# Case Study: A Nanobody on the Trp87 Edge of a UPF0102 Protein

An exposed tryptophan stands out on the surface considered here. It sits in a loop of the UPF0102 protein CSA52_01955, from Pseudomonadota, followed by an aspartate, an arginine and a glutamine. To one side lies a greasy patch built from a helix and a strand, and beyond it a chain end carrying a cysteine and a glutamate. The binder is a nanobody, a single antibody domain that reaches its target mainly through three loops, CDR1 to CDR3.

Every structure and every binding outcome below came from a prediction model, not from an experiment.

Target sequence: MRRKGQEAEGIAESFLIEAGLSPIKRNYYCKCGEIDLIMSDKESLVFVEVRFRNNTDHGTPLESITSSKQRKIIRAAKNYLTRYHLWDRQCRIDAIGIDKKKDGSLHFDWQKNAICE

Starting nanobody sequence: EVQLVESGGGLVQAGESLRLSCAASGSLGRNYQAGWYRQPPGKQREGVAAIVFRDDTIYAESVKGRFAISKANAKNTVYLQMNSLRPEDTAVYYCKVARRGDQYWGQGTQVTVSS

Here is the predicted structure of the unmutated complex.
Amino acid sequence: MRRKGQEAEGIAESFLIEAGLSPIKRNYYCKCGEIDLIMSDKESLVFVEVRFRNNTDHGTPLESITSSKQRKIIRAAKNYLTRYHLWDRQCRIDAIGIDKKKDGSLHFDWQKNAICE
Amino acid sequence: EVQLVESGGGLVQAGESLRLSCAASGSLGRNYQAGWYRQPPGKQREGVAAIVFRDDTIYAESVKGRFAISKANAKNTVYLQMNSLRPEDTAVYYCKVARRGDQYWGQGTQVTVSS
């Protein structure tokens, strides 16, 4: 669990960098919640929830995130925007699922604006 | 291209309320960010309130509990309700909308709060 969570975040970050995003921060923590990855997509600030999914998981990455978890992610994102005075930046919250196939390769399911759309 | 027109500013006494409106010339949909900014006399523009993601609000500490930002998507309008106004709230207030890498600003509306 702990080891896979850290590996999953690094894997997701590398995938997103290859897709053109720039890294800003991992594991942003505040009293109200946490953000797995904070990235930049040109002028937009992107808050990313990373889900390492087993074959038993179905549906989109957003569908695997509870309403309680979604609220915590939103609160942490708002905390970040306030703390660093980033209100004038466009922002979104993405979810990315990582599925490990039988041959050991990885499949990525990236939902942009997952919590806000 | 979207045009934003602010209205509702004016001269009021401390303790009174004003409601600012920001009307868009075209449809904004529901997936946009909105904000109110202000420029006090002789100072830099500062953020007042914002709607981020779909409907989440952020406020400057100086206006928390007194101001409320909202949007009426059917009317393509963003509002700022300003209660318990203080002389320090005197500023030109600007509306901003951001969507898909584009951002739009209104022309500004003056709010003056006298003692």

Both chains are numbered sequentially from the first residue shown, not by an antibody scheme. The tryptophan is Trp87 of the target. In the starting model, Phe53 of the binder's CDR2 filled the greasy patch, Ile58 lay beside Trp87, and CDR3 ran along Gln90. Each variant below was compared with the template, the best design so far, and its swaps were kept only where the text says so.

## Valine 52 to tyrosine, arginine 100 to leucine

Val52, in CDR2, lay against the target's Leu81 and Cys91. Arg100, in CDR3, only grazed Gln90. In the variant with both swaps, recognition of the target was predicted to be far poorer. The model reached no trustworthy placement, so no new contacts can be described. Tyrosine's bulk may have been too much for the space valine had filled, but the pair does not show which swap did the harm.

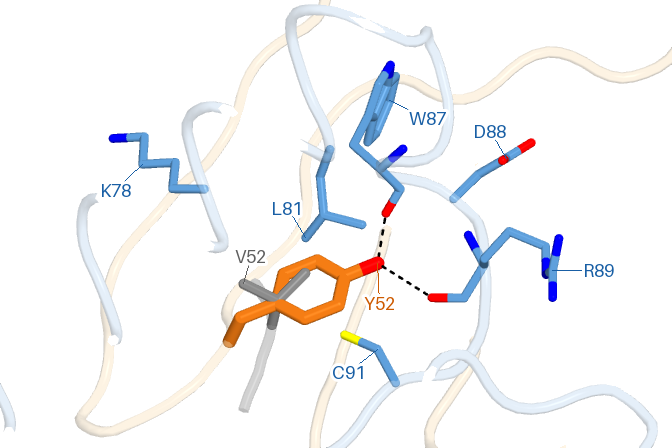
Valine 52 to tyrosine, with the old side chain in gray, the new one in orange and target residues, including Leu81, Trp87 and Cys91, in blue. Only one of the repeated predictions is pictured each time, with dashes for its possible hydrogen bonds; the description keeps to bonds found in a majority of the models.

## Alanine 98 to valine, arginine 99 to tyrosine

These CDR3 neighbors faced the target's Gln90: Ala98 rested on it, while Arg99 made slight contact. Once both swaps were made, the binder was predicted to grip the target more loosely than the template did. Val98 still rested on Gln90, but Tyr99 had no lasting contact, and the backbone hydrogen bond from the binder's Asp102 to Gln90 was gone. That lost bond may account for some of the decline.

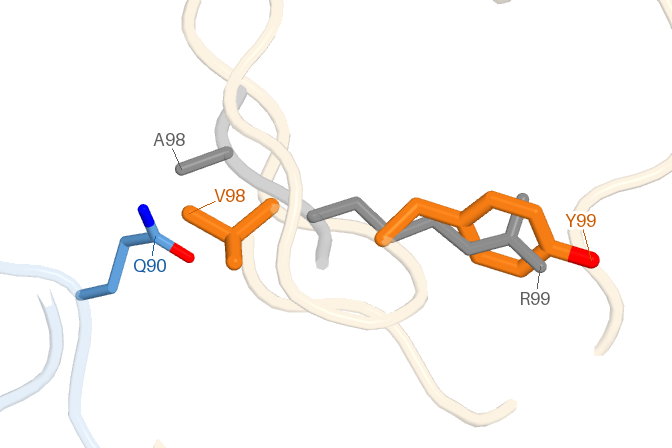
Alanine 98 to valine and arginine 99 to tyrosine, beside the target's Gln90.

## Isoleucine 58 to threonine, glycine 101 to tryptophan

Ile58, in CDR2, covered the target's Lys78, Leu81 and Trp87. Gly101, in CDR3, gave a backbone hydrogen bond to Gln90. With both swaps in place, the target was predicted to be engaged far worse than by the template, and no dependable pose emerged. Threonine is smaller and more polar than isoleucine, and tryptophan far larger than glycine. Either change could plausibly have hurt, and the pair does not separate them.

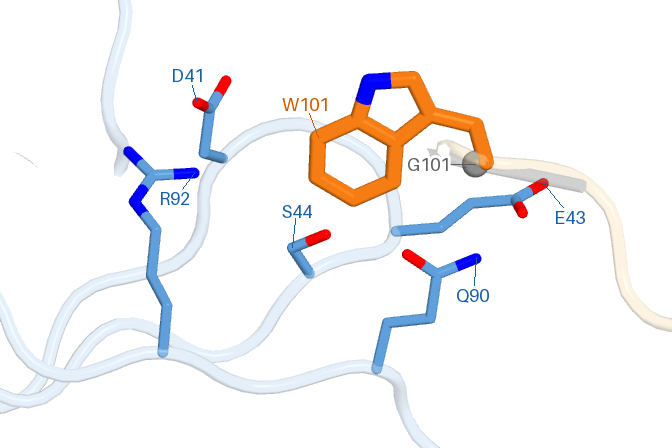
Glycine 101 to tryptophan, laid onto the template's pose, with the target's Glu43, Gln90 and Arg92 among the residues drawn.

## Arginine 100 to methionine

This variant changed Arg100 alone, the CDR3 residue in slight contact with the target's Gln90. Applied to the template, the swap was predicted to disfavor binding strongly. The model again gave no reliable placement. Methionine removes a positive charge, but the arginine's contact was so slight that the contacts do not explain so large a fall.

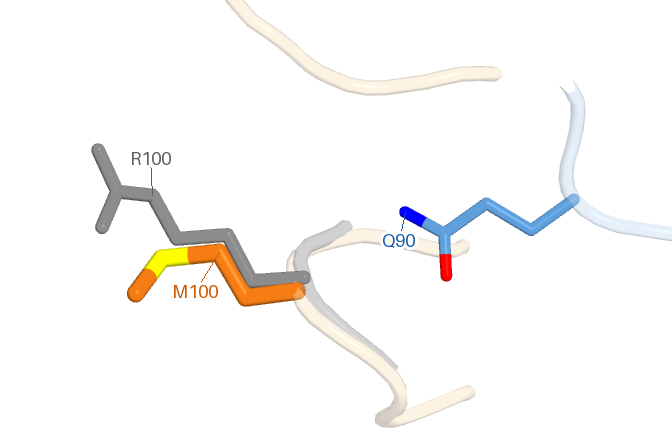
Arginine 100 to methionine, near the target's Gln90.

## Arginine 30 to asparagine, aspartate 56 to proline

Arg30, in CDR1, had no steady contact with the target. Asp56, in CDR2, lay against Ile74 and Lys78 on the target's helix. In the variant carrying both swaps, recognition of the target was predicted to be far poorer, without a pose worth interpreting. Proline is rigid and may have disturbed the CDR2 loop, though the asparagine cannot be excluded as a cause.

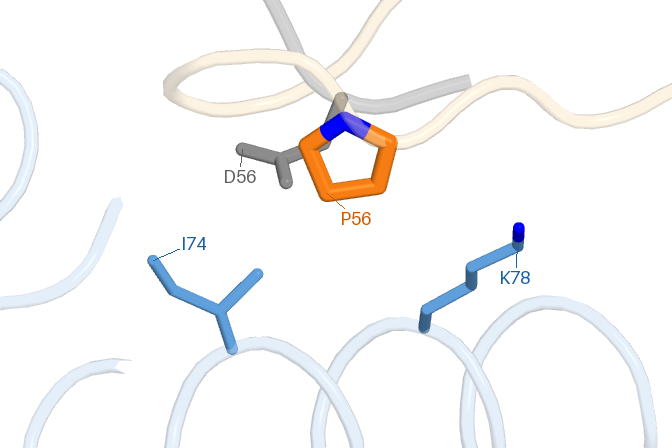
Aspartate 56 to proline, facing the target's Ile74 and Lys78.

## Phenylalanine 53 to tryptophan, isoleucine 58 to valine

Phe53, in CDR2, was the binder's most deeply engaged side chain, touching the target's Phe47, Ala77, Cys91, Arg92, Ile93 and Cys116. Ile58 again covered Lys78, Leu81 and Trp87. Once both swaps were made, the binder was predicted to grip the target much more loosely than the template did, and its placement could not be trusted. Tryptophan may have been too large for a site filled by phenylalanine, but the valine changed at the same time.

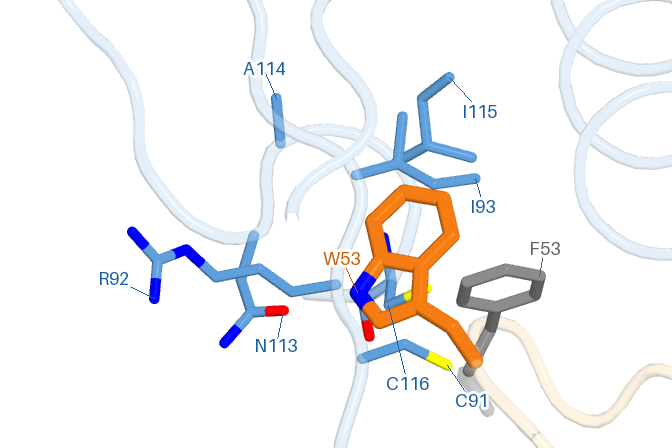
Phenylalanine 53 to tryptophan, laid onto the template's pose, among target residues including Cys91, Ile93 and Cys116.

## Aspartate 55 to serine, aspartate 56 to asparagine

Two neighboring acids in CDR2 were replaced by neutral polar residues. Asp55 had no steady contact with the target, while Asp56 lay against Ile74 and Lys78. With both swaps in place, the target was predicted to be engaged better than by the template. Ser55 now brushed Cys116 and Glu117, and Asn56 kept Ile74 but lost Lys78. Phe53 gained Leu81, while Asp102's backbone bond to Gln90 disappeared. Less negative charge near the target's Glu117 may have helped. Both swaps were carried forward into the new template.

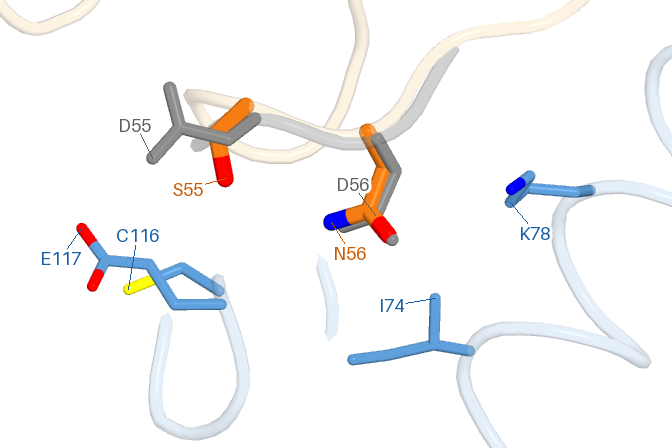
Aspartate 55 to serine and aspartate 56 to asparagine, near the target's Ile74, Lys78, Cys116 and Glu117.

## Glutamine 33 to tryptophan, serine 55 to tyrosine

Gln33, in CDR1, used its side chain to hydrogen-bond with the target's backbone at Arg89 and Cys91. Ser55 brushed Cys116 and Glu117. Applied to the template, this pair was predicted to disfavor binding. Trp33 lay against Arg89 and Gln90 without those hydrogen bonds, and Tyr55 kept only a slight touch on Glu117. Losing the glutamine's polar bonds is a plausible reason, although the tyrosine may have contributed.

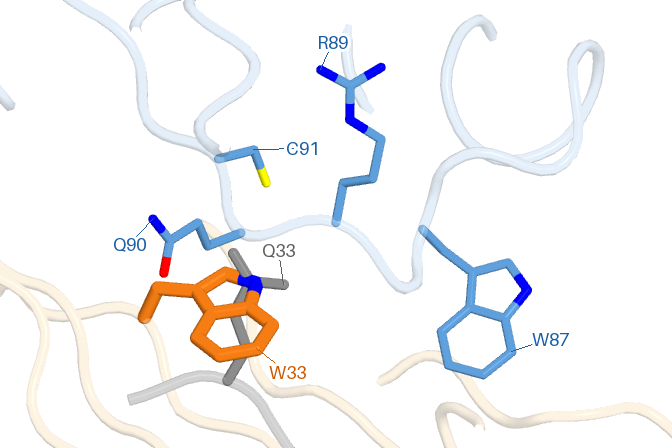
Glutamine 33 to tryptophan, beside the target's Trp87, Arg89, Gln90 and Cys91.

## Asparagine 31 to serine, arginine 100 to methionine

Asn31, in CDR1, grazed the target's Asn113. In the current template, Arg100 gave a backbone hydrogen bond to Gln90. In the variant with both swaps, recognition of the target was predicted to be about as good as before. Ser31 had no steady contact, and Met100 only skimmed Gln90. The same methionine had been predicted to be highly damaging in the starting design, and the contacts do not explain the difference. The template stayed unchanged.

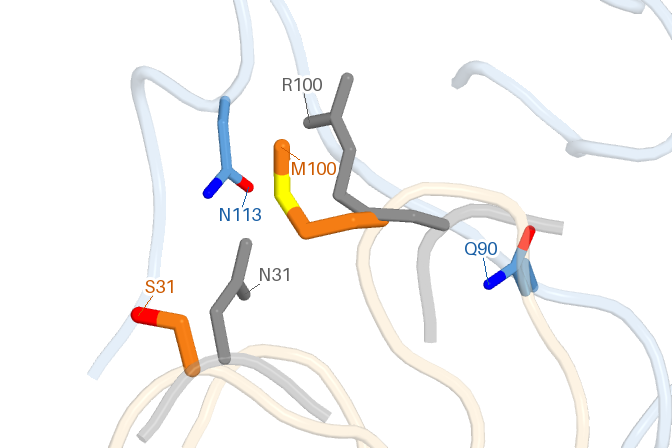
Asparagine 31 to serine and arginine 100 to methionine, near the target's Asn113 and Gln90.

## Tyrosine 59 to serine, glycine 101 to alanine

Tyr59, at the end of CDR2, touched the target's Trp87 lightly, and Gly101 held Gln90 through a backbone hydrogen bond. Once both swaps were made, the binder was predicted to grip the target about as tightly as the template did. Ser59 kept a light touch on Trp87. Ala101 lost its bond, but the backbone of Asp102 formed one to the same glutamine, which may have compensated. Neither swap was kept.

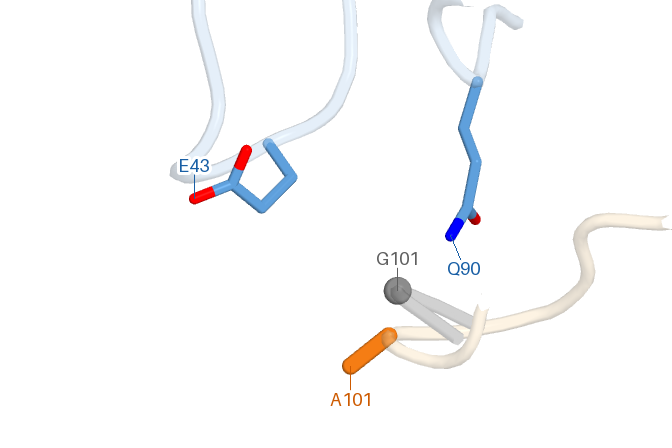
Glycine 101 to alanine, with the target's Glu43 and Gln90.

## Phenylalanine 53 to tyrosine, arginine 99 to glutamate

Phe53 now touched Leu81 as well as Phe47, Ala77, Cys91, Arg92, Ile93 and Cys116 of the target. Arg99 gave a backbone hydrogen bond to Gln90. With both swaps in place, the target was predicted to be engaged far worse than by the template, and no pose could be relied on. Tyrosine would bring a polar hydroxyl into a largely greasy site, while glutamate reverses a charge. Either might have been responsible.

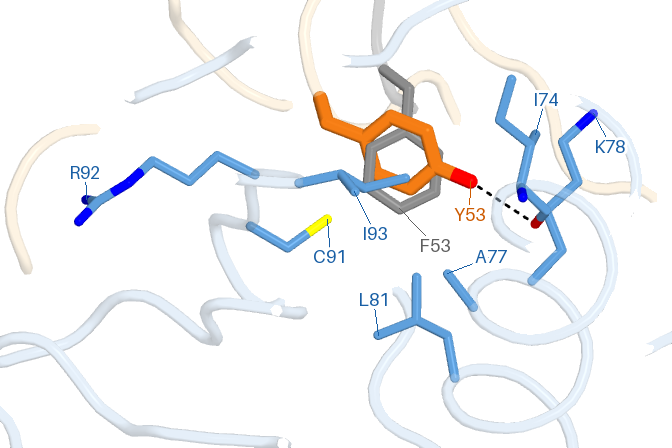
Phenylalanine 53 to tyrosine, among target residues including Ala77, Leu81, Cys91 and Ile93.

## Phenylalanine 53 to serine, lysine 96 to arginine

Phe53 occupied the same greasy site. Lys96, in CDR3, lay against the target's Asp88, and its side chain hydrogen-bonded with that residue's backbone. Applied to the template, this pair was predicted to disfavor binding strongly, again with no dependable pose. Serine is small and polar, so it would probably leave much of the site unfilled. The part played by arginine, which keeps lysine's positive charge, remains unknown.

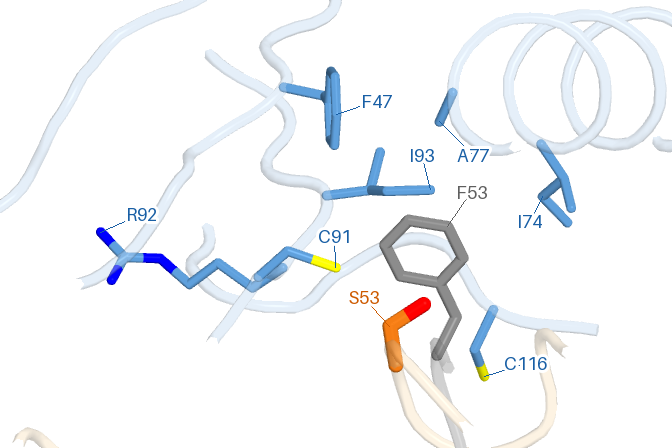
Phenylalanine 53 to serine, among target residues including Phe47, Ala77, Cys91 and Ile93.

## Alanine 98 to phenylalanine

Ala98, in CDR3, made only slight contact with the target's Gln90 in the current template. In the variant with this single swap, recognition of the target was predicted to be better. Phe98 lay across Asp88, Arg89 and Gln90, while Gly101's backbone bond to Gln90 was lost. The larger aromatic surface probably outweighed that loss. Phenylalanine 98 joined the template.

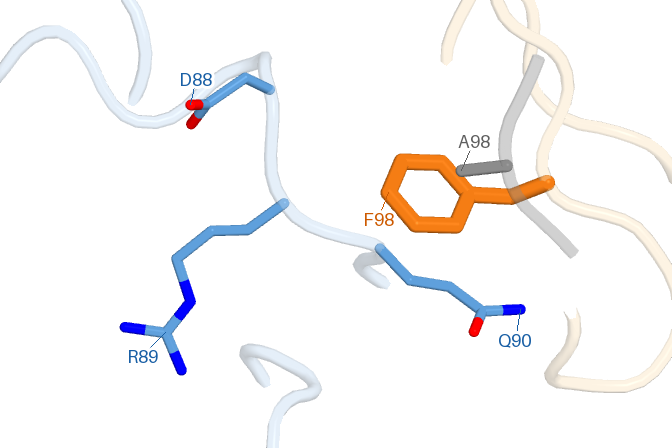
Alanine 98 to phenylalanine, over the target's Asp88, Arg89 and Gln90.

## Asparagine 56 to valine, isoleucine 58 to methionine

Asn56 lay against the target's Ile74 and Lys78, and Ile58 covered Lys78, Leu81 and Trp87. Once both swaps were made, the binder was predicted to grip the target about as tightly as the template did. Val56 kept its two contacts and added Glu117, while Met58 kept Leu81 and Trp87 but gave up Lys78. These small gains and losses may have balanced. The template stood.

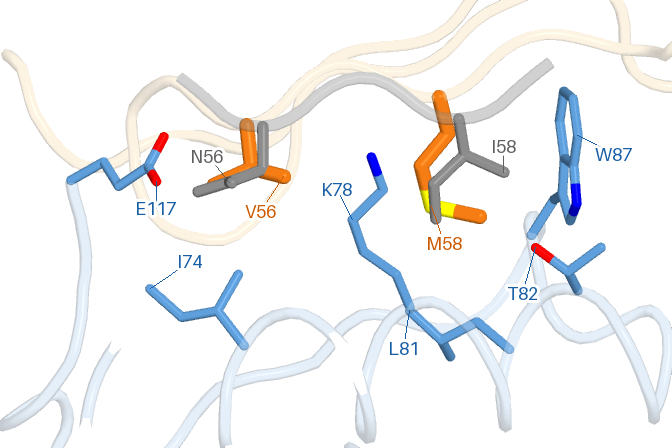
Asparagine 56 to valine and isoleucine 58 to methionine, near target residues including Ile74, Lys78, Leu81 and Trp87.

## Isoleucine 58 to valine, tyrosine 59 to glutamine

Ile58 had the same three contacts, and Tyr59 again touched the target's Trp87 lightly. With both swaps in place, the target was predicted to be engaged as well as by the template. The shorter Val58 lost Leu81, and Gln59 kept the light touch. Gln33's side chain gained a hydrogen bond to Trp87's backbone, which may have offset the loss. Neither swap was adopted.

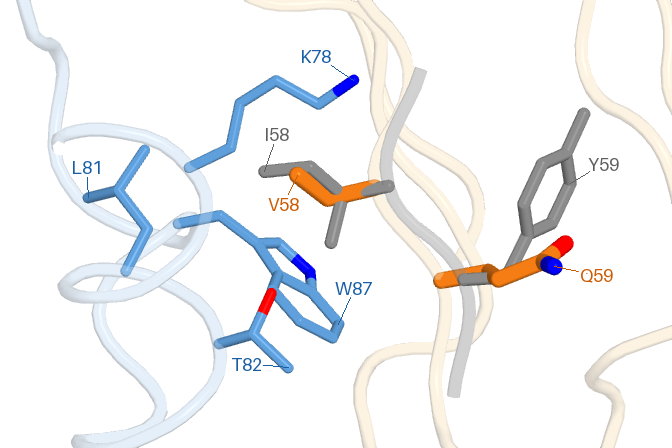
Isoleucine 58 to valine and tyrosine 59 to glutamine, near the target's Lys78, Leu81 and Trp87.

## Isoleucine 58 to leucine

Here Ile58, over Lys78, Leu81 and Trp87, was changed alone. Applied to the template, the swap was predicted to be binding-neutral. Leu58 touched the same three target residues, as might be expected of two greasy side chains of equal size. Isoleucine stayed in the template.

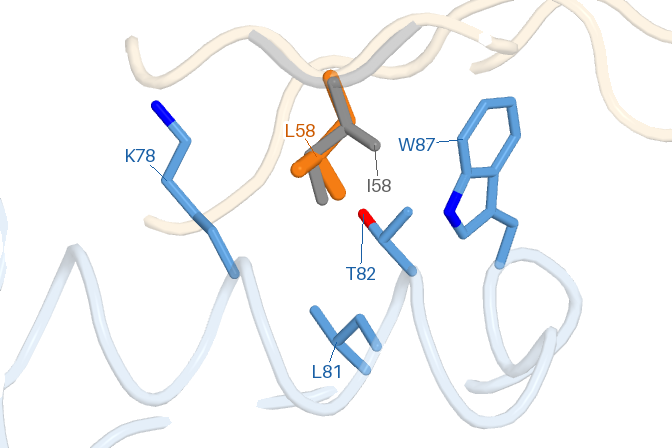
Isoleucine 58 to leucine, beside the target's Lys78, Leu81 and Trp87.

## Arginine 54 to glycine, isoleucine 58 to leucine

The same leucine was now paired with a change at Arg54, a CDR2 residue lying against the target's Cys116 and Glu117. In the variant with both swaps, recognition of the target was predicted to be better. Leu58 kept its three contacts, Gly54 only skimmed Cys116 and Glu117, and Phe53 lost Cys116. Since leucine alone had been neutral, glycine seems to have mattered, by itself or together with leucine. The contacts, which shrank, do not explain why. Both swaps entered the template.

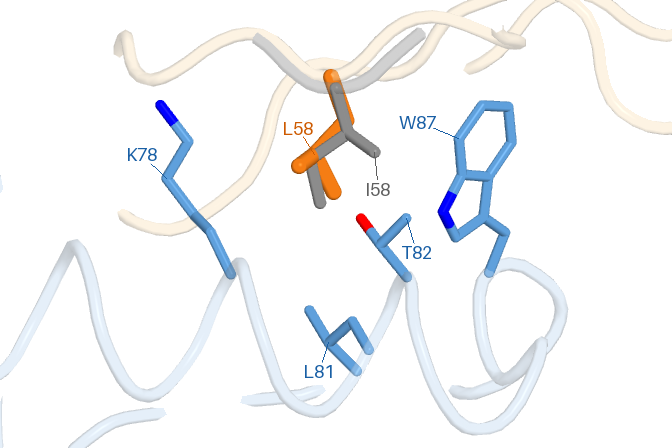
Isoleucine 58 to leucine, beside the target's Lys78, Leu81, Thr82 and Trp87.

## Serine 55 to aspartate, phenylalanine 98 to alanine

Ser55 made slight contact with the target's Glu117, and Phe98 covered Asp88, Arg89 and Gln90. Once both swaps were made, the binder was predicted to grip the target more loosely than the template did. Asp55 still grazed Glu117, while Ala98 reached only Gln90. The lost aromatic surface probably mattered, and an acid beside Glu117 may have added repulsion.

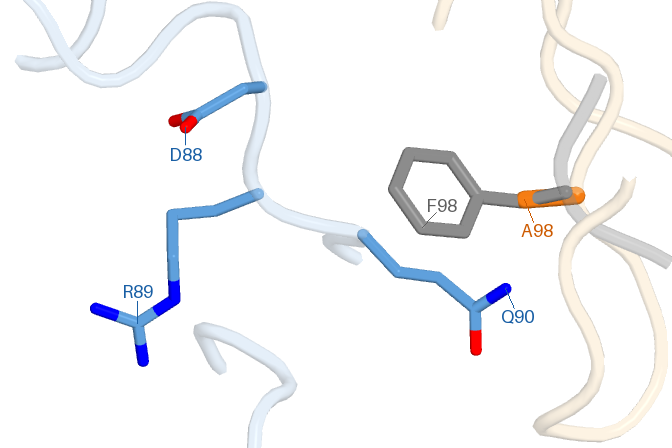
Phenylalanine 98 to alanine, near the target's Asp88, Arg89 and Gln90.

## Serine 55 to glycine, leucine 58 to isoleucine

Ser55 again grazed Glu117, and Leu58 lay over Lys78, Leu81 and Trp87. With both swaps in place, the target was predicted to be engaged worse than by the template. The new residues touched what the old ones had. Elsewhere, Tyr37's side chain lost a hydrogen bond to Trp87's backbone, which may have contributed. Neither swap was kept.

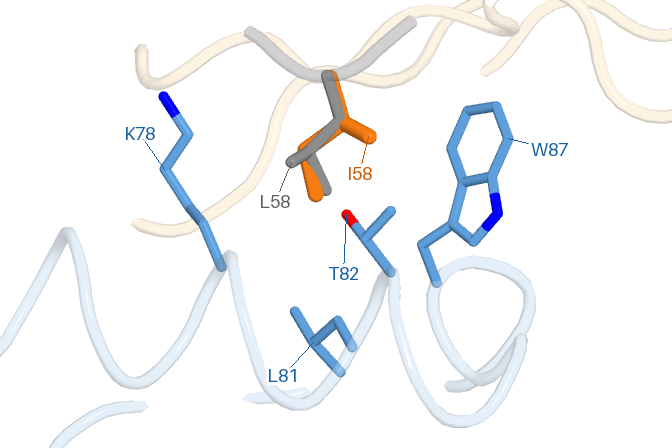
Leucine 58 to isoleucine, beside the target's Lys78, Leu81 and Trp87.

## The final design

The best design was therefore the template after arginine 54 to glycine and isoleucine 58 to leucine. It also carried serine 55, asparagine 56 and phenylalanine 98. It was predicted to bind far better than the starting nanobody, with a confidently modelled interface.

Final nanobody sequence: EVQLVESGGGLVQAGESLRLSCAASGSLGRNYQAGWYRQPPGKQREGVAAIVFGSNTLYAESVKGRFAISKANAKNTVYLQMNSLRPEDTAVYYCKVFRRGDQYWGQGTQVTVSS

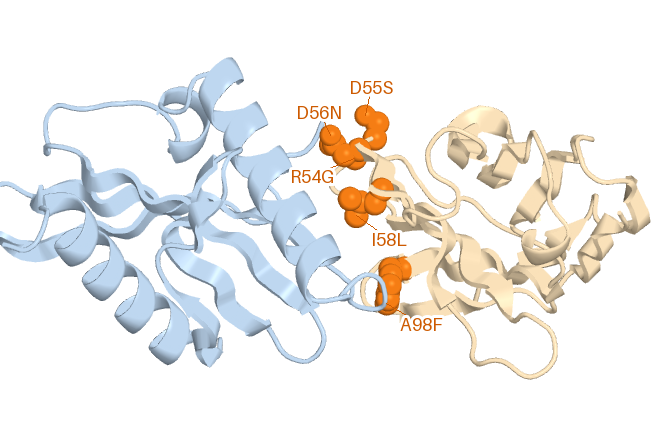
The whole final complex, with the target in pale blue, the binder in pale orange and the side chains that differ from the start as orange spheres.

## What this target wants from a binder

The predictions favored a large, greasy aromatic at binder position 53, set among Phe47, Ala77, Leu81, Cys91 and Ile93 of the target. Phenylalanine was the only residue there that kept a confident pose. Tryptophan, tyrosine and serine all failed, though each arrived with a second swap.

Position 98 favored phenylalanine, which spread over Asp88, Arg89 and Gln90; that swap was tested alone. Position 58 called for a greasy, unbranched or branched aliphatic side chain against Leu81 and Trp87. Isoleucine, leucine, valine and methionine could all serve, while threonine appeared only in a failed pair.

Polar contacts completed the interface. Gln33 reached the target's backbone at Arg89 and Cys91, and Lys96 did so at Asp88, so both are best kept. The backbone of Thr57 also held Lys78.

Near Glu117, the predictions favored small, neutral residues: glycine at 54 and serine at 55. That advice is less certain, because neither was tested alone. Position 56 accepted asparagine or valine, and proline there is best avoided. Bulk at positions 52 and 101 also looked risky, though only from paired swaps. Position 100 remained unsettled, since methionine was harmful in one template and tolerated in another.